Designing a minibinder against a bacterial 8-oxo-dGTP diphosphatase

This site on a bacterial 8-oxo-dGTP diphosphatase posed a mixed chemical problem. Its strands displayed nonpolar side chains beside polar backbone groups, with glutamates on the neighboring helices. Covering nonpolar surface is generally favorable, but polar groups that lose their water need new partners.

Target sequence: MKLVLVAAVALIRDQRVLLAQRPAGKSLAGLWEFPGGKLEAGESPEQALIREMEEELGIRATPDALTPLAFASHSYPDFHLLMPLYACRKWDGTPQGREGQAIEWAGINDLDNYPMPPADLPLITPLRQELSGNFIS

The starting binder was a helical protein of 75 residues: SIAFNFLLKKLIELKKVFELAIENEDERIIEIMYDVFLKQIEKHAKNNPELREFFLEKAEKAFEEAMKKLKKKLQ

Computed backbone of the complex, before any changes:
Amino acid sequence: MKLVLVAAVALIRDQRVLLAQRPAGKSLAGLWEFPGGKLEAGESPEQALIREMEEELGIRATPDALTPLAFASHSYPDFHLLMPLYACRKWDGTPQGREGQAIEWAGINDLDNYPMPPADLPLITPLRQELSGNFIS
Amino acid sequence: SIAFNFLLKKLIELKKVFELAIENEDERIIEIMYDVFLKQIEKHAKNNPELREFFLEKAEKAFEEAMKKLKKKLQ
Repeated sequence: MKLVLVAAVALIRDQRVLLAQRPAGKSLAGLWEFPGGKLEAGESPEQALIREMEEELGIRATPDALTPLAFASHSYPDFHLLMPLYACRKWDGTPQGREGQAIEWAGINDLDNYPMPPADLPLITPLRQELSGNFIS
Repeated sequence: SIAFNFLLKKLIELKKVFELAIENEDERIIEIMYDVFLKQIEKHAKNNPELREFFLEKAEKAFEEAMKKLKKKLQ
């Protein structure tokens, strides 16, 4: 089974997270996901996310603004997806969908309104905890 | 505790990830995901040294075992 590593970022502002919609004409078109992408050769997940945040959204951040939040591990028929999700609360610029994707800021109570890929669904509970600022012990 | 149950679930998932990485002969994934989990331990066990030490020890054992299996497979 081929193993695919994708880094993803939860941009957090005002107890909301930025979601991006896959554009028409692609597999999984219309589903909402966390911005991110595959690692290039020699990249850490943080380095890949810094690059992808500029390319996809036109924003700039430093690696110290990225903190692992959770990871998803999901088997599709032809590959296994491994996707660490990082929280990010500091960046320069205003996010814009530079690749034709729609973007929306989703609140804690609105997350269920966004159809998402199956791999992303287990990330929602840790994300809600992060958005609320509550630690469960 | 809820932190314990969350970290335990992630440790179980990490071990499965390590087995997939060994099967794919991908040392990079083992190293990356080990680091991701270490940072999760620090985040979720920040104020609980007993919890932190427990999961750090388990994570290190899982990582060392995975690296040994990979090295053996590559010979």

All structures and outcomes here were computed predictions, and none was tested experimentally. Each variant was made from the best design so far, called the template, and compared with it.

According to the prediction, L20Y in helix 1 made the binder worse at holding the target. Leucine and tyrosine both lay against target L3 and H80, so the larger, more polar ring found no new partner and may have fitted less well. Leucine stayed.

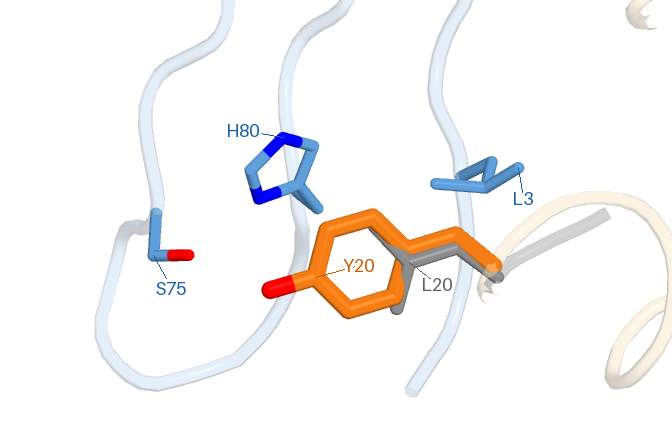
Binder edit L20Y near target L3, S75 and H80, with the old side chain gray, the new one orange and target residues blue. These views use one predicted model apiece and draw its polar contacts as dashes; the discussion ignores those that don't recur across predictions.

Swapping in I32L, in helix 2, gave a much weaker predicted binder, and the edit was dropped. Both isomers touched target L5 and P45, and binder Q40 even gained contact with target F71. The contacts did not explain the loss, though isoleucine's branching near the backbone may have suited this spot.

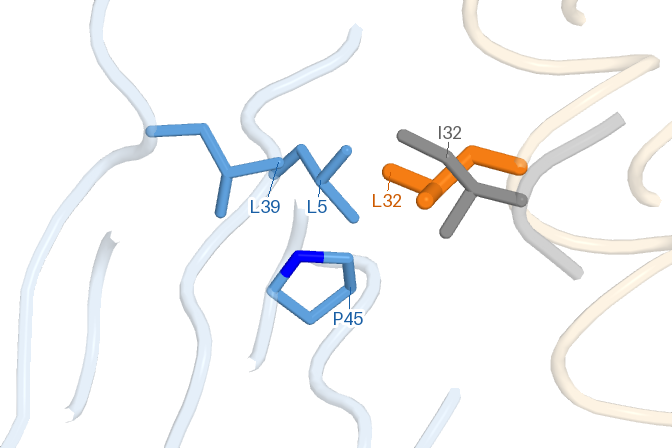
Binder edit I32L beside target L5, L39 and P45.

When F6H in helix 1 was assessed, the binder outperformed the template in the prediction. Phenylalanine had rested on target P126. Histidine kept that contact, reached target A70 and F135, and hydrogen-bonded to the backbone of target L69, plausibly because its ring offers both a flat face and polar nitrogens. Binder I2 also gained target N134 and F135, and binder Q40 settled against target L69. F6H entered the template.

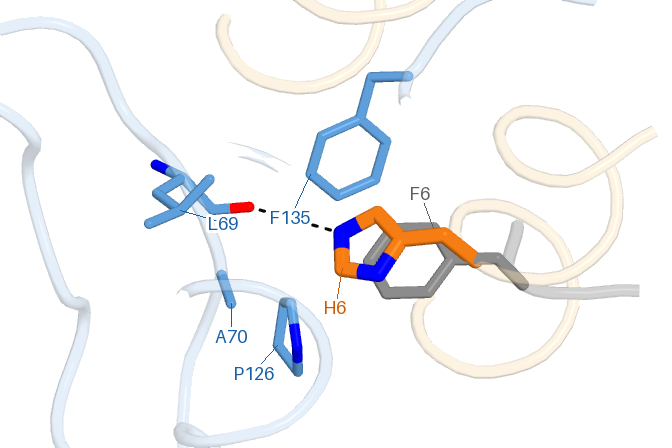
Binder edit F6H among target L69, A70, P126 and F135.

With I29V in helix 2, the binder was predicted to hold the target about as firmly. The shorter valine kept target L3 but no longer reached L82, suggesting that this contact was dispensable. The template retained isoleucine.

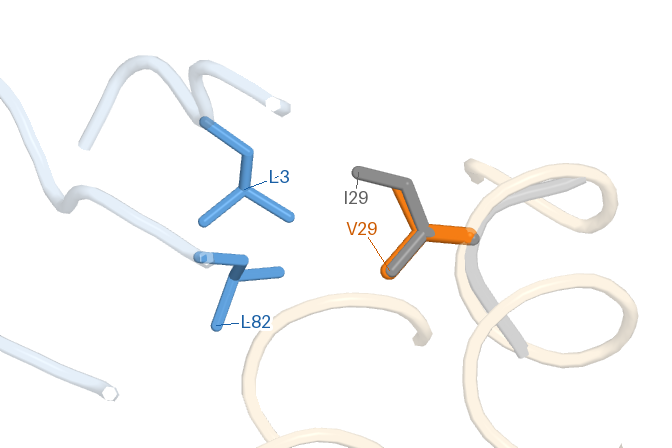
Binder edit I29V beside target L3 and L82.

For M33A+H44K, both in helix 2, predicted binding went down sharply. Binder M33 had leaned on target F71, while binder H44 had touched target F135 and hydrogen-bonded to the backbone of target L69. The variant could not be placed reliably on the target, so its contacts were unknown and neither edit could be blamed alone. Both were discarded.

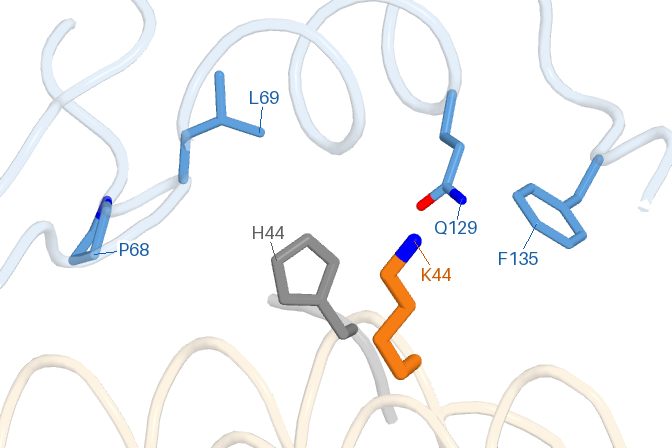
Binder edit H44K near target P68, L69, Q129 and F135.

With L51P in place, modelled binding fell. Neither residue at this helix 3 position made lasting contact with the target, yet binder H6 lost its hydrogen bond to target L69 and its contact with A70, and binder I2 lost target N134. Proline lacks the amide hydrogen that helices rely on, so it may have disturbed the interface through the fold. It was not kept.

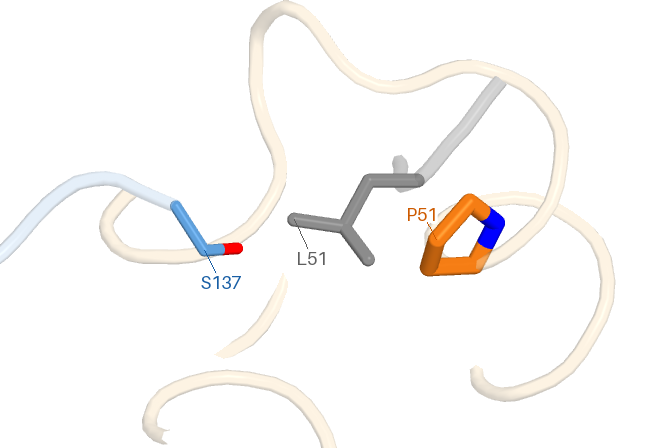
Binder edit L51P with target S137.

The prediction for H44L was a binder better at holding the target. Leucine gave up histidine's hydrogen bond to target L69 but stayed against target F135, and its backbone bonded to target S137. Binder Q40 moved its hydrogen bond from the backbone of target A70 to that of L69, and binder R28 bonded to the backbone of target E43. Leucine probably suited the aromatic neighbor while glutamine took over the polar role. H44L was carried forward.

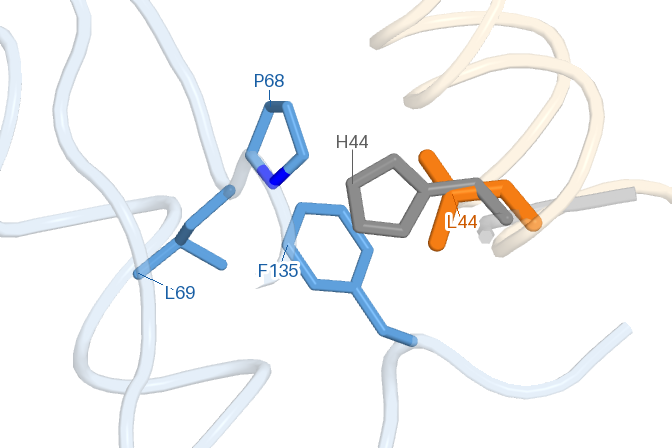
Binder edit H44L near target P68, L69 and F135.

Swapping in L14M+N24F, both in helix 1, left a far weaker binder in the model. Binder L14 had grazed target F71, whereas methionine found no steady partner. Binder N24 had touched target L3 and hydrogen-bonded to the backbone of M1; phenylalanine covered target M1, K2 and L3 but could not make that bond. Among other shifts, binder K10 lost its bond to the backbone of target F71. Lost polar pairing may have mattered, but the edits were not separated, and neither was kept.

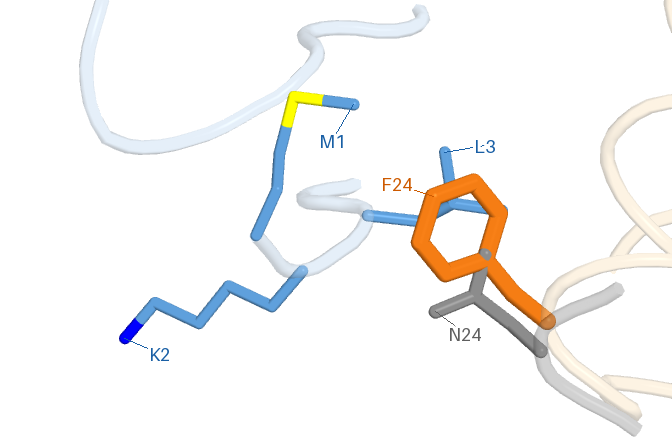
Binder edit N24F beside target M1, K2 and L3.

On assessment of I32Y, the binder was predicted to underperform the template by a wide margin. Tyrosine kept target L5 and P45, added L39 and S44, and hydrogen-bonded to the backbone of target E43. Elsewhere, however, binder H6 lost target P126 and F135, and binder I2 traded target F135 for I136. The bulky ring may have shifted the whole binder. Isoleucine remained.

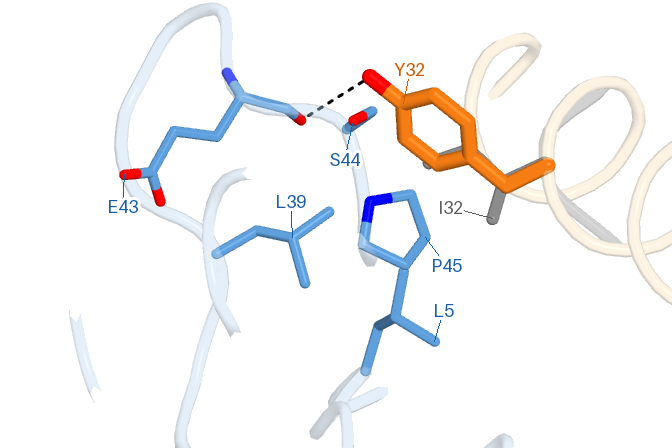
Binder edit I32Y among target L5, L39, E43, S44 and P45.

With H6L+N48H, the modelled binder held the target far less firmly. Binder H6 had lain against target P126 and F135, whereas leucine only brushed target Q129 and I136. In a binder loop, H48 sat closer against target S137 than asparagine had. Binder I2 lost target F135, and binder R28 lost its bond to target E43. This variant could not apportion the damage, and the pair was dropped.

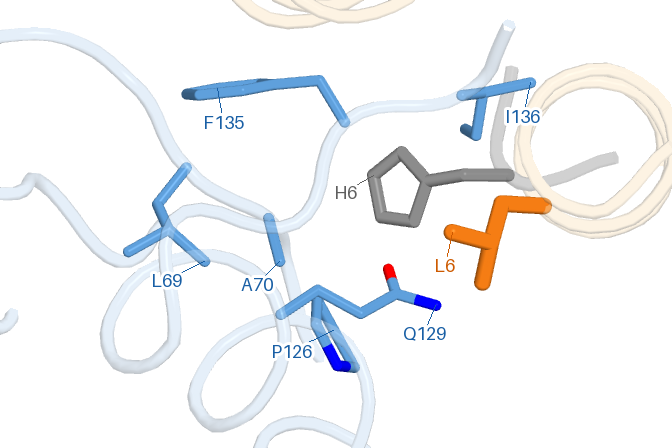
Binder edit H6L near target P126, Q129, F135 and I136.

For K10Q+K43H, computed binding went up. In helix 1, glutamine preserved lysine's packing and hydrogen bond with target F71 and added contact with A70. In helix 2, histidine stayed on target T67 and replaced a salt bridge to target E130 with a hydrogen bond. Being mostly neutral, it may have relieved the repulsion between binder K43 and target R89. Neither edit could be credited alone, and both joined the template.

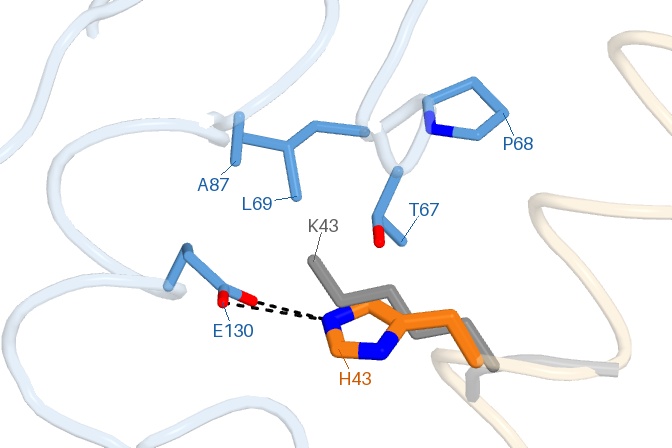
Binder edit K43H near target T67, P68 and E130.

With E13D in place in helix 1, predicted binding stayed about level. Aspartate kept the charge and, although shorter, still touched target F71, so the extra reach seemed unnecessary. The template kept glutamate.

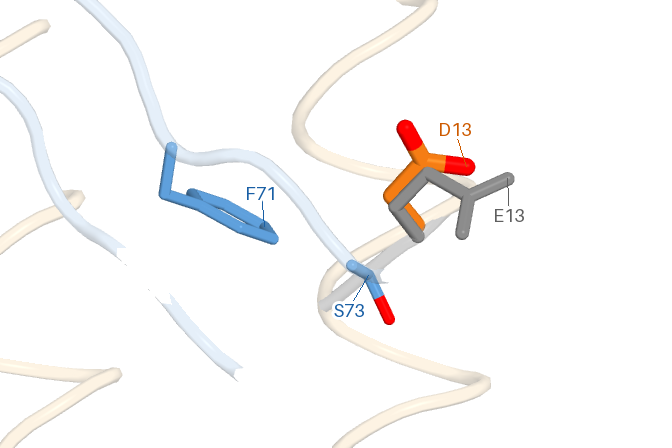
Binder edit E13D beside target F71 and S73.

According to the prediction, Q40M in helix 2 made the binder no better or worse at holding the target. Methionine covered target P68, L69 and A70 as glutamine had, without the hydrogen bond to the L69 backbone. Nonpolar burial, including a new contact between binder V17 and target F71, may have compensated. Glutamine stayed.

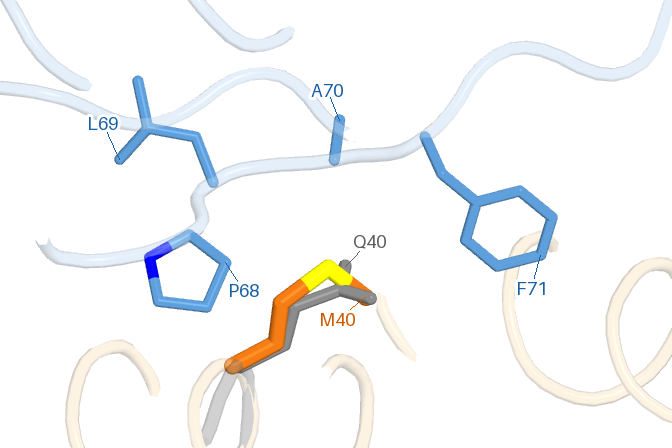
Binder edit Q40M near target P68, L69, A70 and F71.

Swapping in A3L, in helix 1, gave a variant expected to bind much like the template. Leucine rested on target F135, which alanine had only skimmed. That ring already had binder neighbors, perhaps leaving little to gain, and the edit was not adopted.

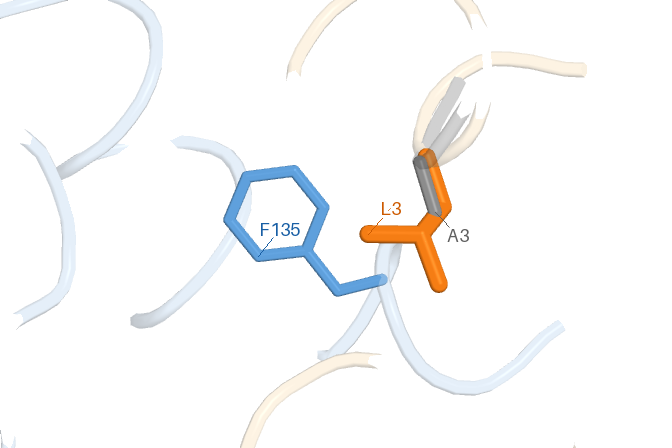
Binder edit A3L beside target F135.

When H6L was assessed alone, the binder performed like the template in the prediction. Leucine retained target P126 and F135 but lost A70 and the hydrogen bond to L69, so that bond appeared inessential. The earlier loss with H6L+N48H may therefore have reflected N48H or the combination, although the template had since changed. Histidine remained.

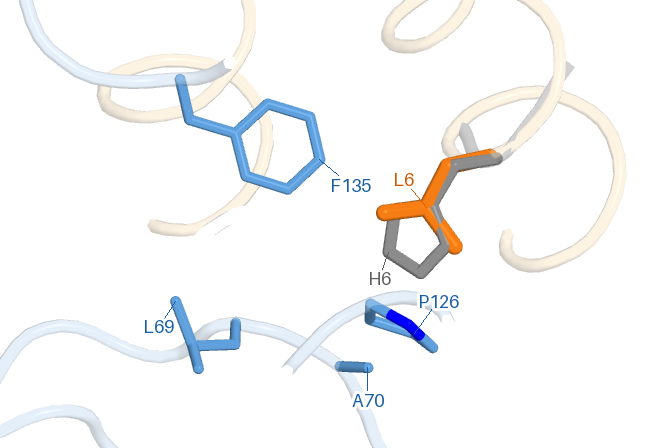
Binder edit H6L among target L69, A70, P126 and F135.

With Q10R+E13I, the binder was predicted to hold the target less firmly. Both new side chains still touched target F71, but binder position 10 lost target A70 and the hydrogen bond to the F71 backbone. That loss was a plausible cause, though removing the charge at binder position 13 could also have contributed. Neither edit was kept.

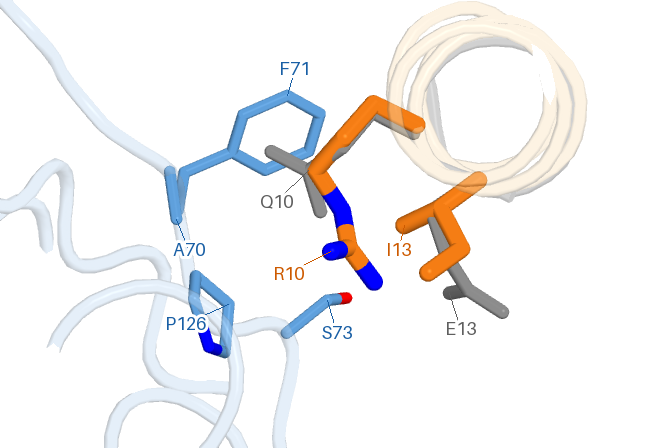
Binder edits Q10R+E13I near target A70, F71, S73 and P126.

For R28H in helix 2, modelled binding stayed put. In this template arginine only grazed target G42, E43 and S44, and histidine made no persistent contact, so there was apparently little to lose. The template was unchanged.

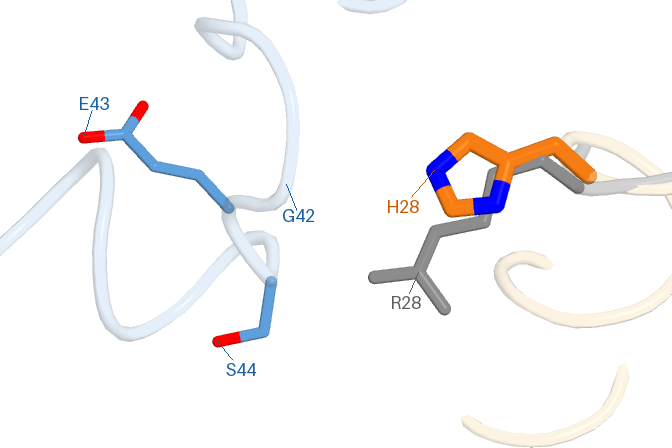
Binder edit R28H near target G42, E43 and S44.

The best design carried F6H+K10Q+K43H+H44L. It was predicted to bind far better than the starting binder, with a confidently modelled interface.

Final sequence: SIAFNHLLKQLIELKKVFELAIENEDERIIEIMYDVFLKQIEHLAKNNPELREFFLEKAEKAFEEAMKKLKKKLQ

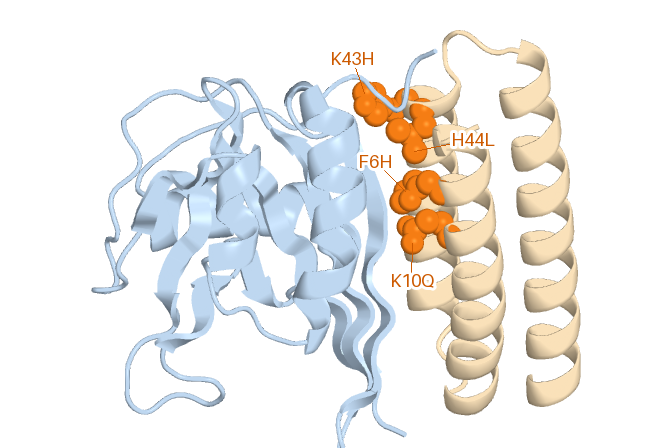
The final complex, with the target pale blue, the binder pale orange and side chains that differ from the start as orange spheres.

Overall, the predictions favored a nonpolar binder face, with V17, L20, I29, I32, M33 and V36 covering target L3, L5, P45, F71, L82 and P84. Shape appeared to matter most clearly at binder position 32, where isoleucine was strongly preferred to leucine or tyrosine. Near target F135, they favored leucine at binder position 44 and histidine over phenylalanine at position 6, where leucine also served in the final template.

Around that face, the favored design offered neutral polar side chains: binder Q10, N24 and Q40 toward the target backbone, and binder H43 toward target E130. Support for Q10, N24 and H43 came only from paired edits, and methionine could replace Q40. Binder K39 kept its salt bridge to target E46. The predictions argued against tyrosine at binder position 20, proline at position 51, and the pairs M33A+H44K, L14M+N24F, H6L+N48H and Q10R+E13I, and against adding local contacts at the expense of the fit elsewhere.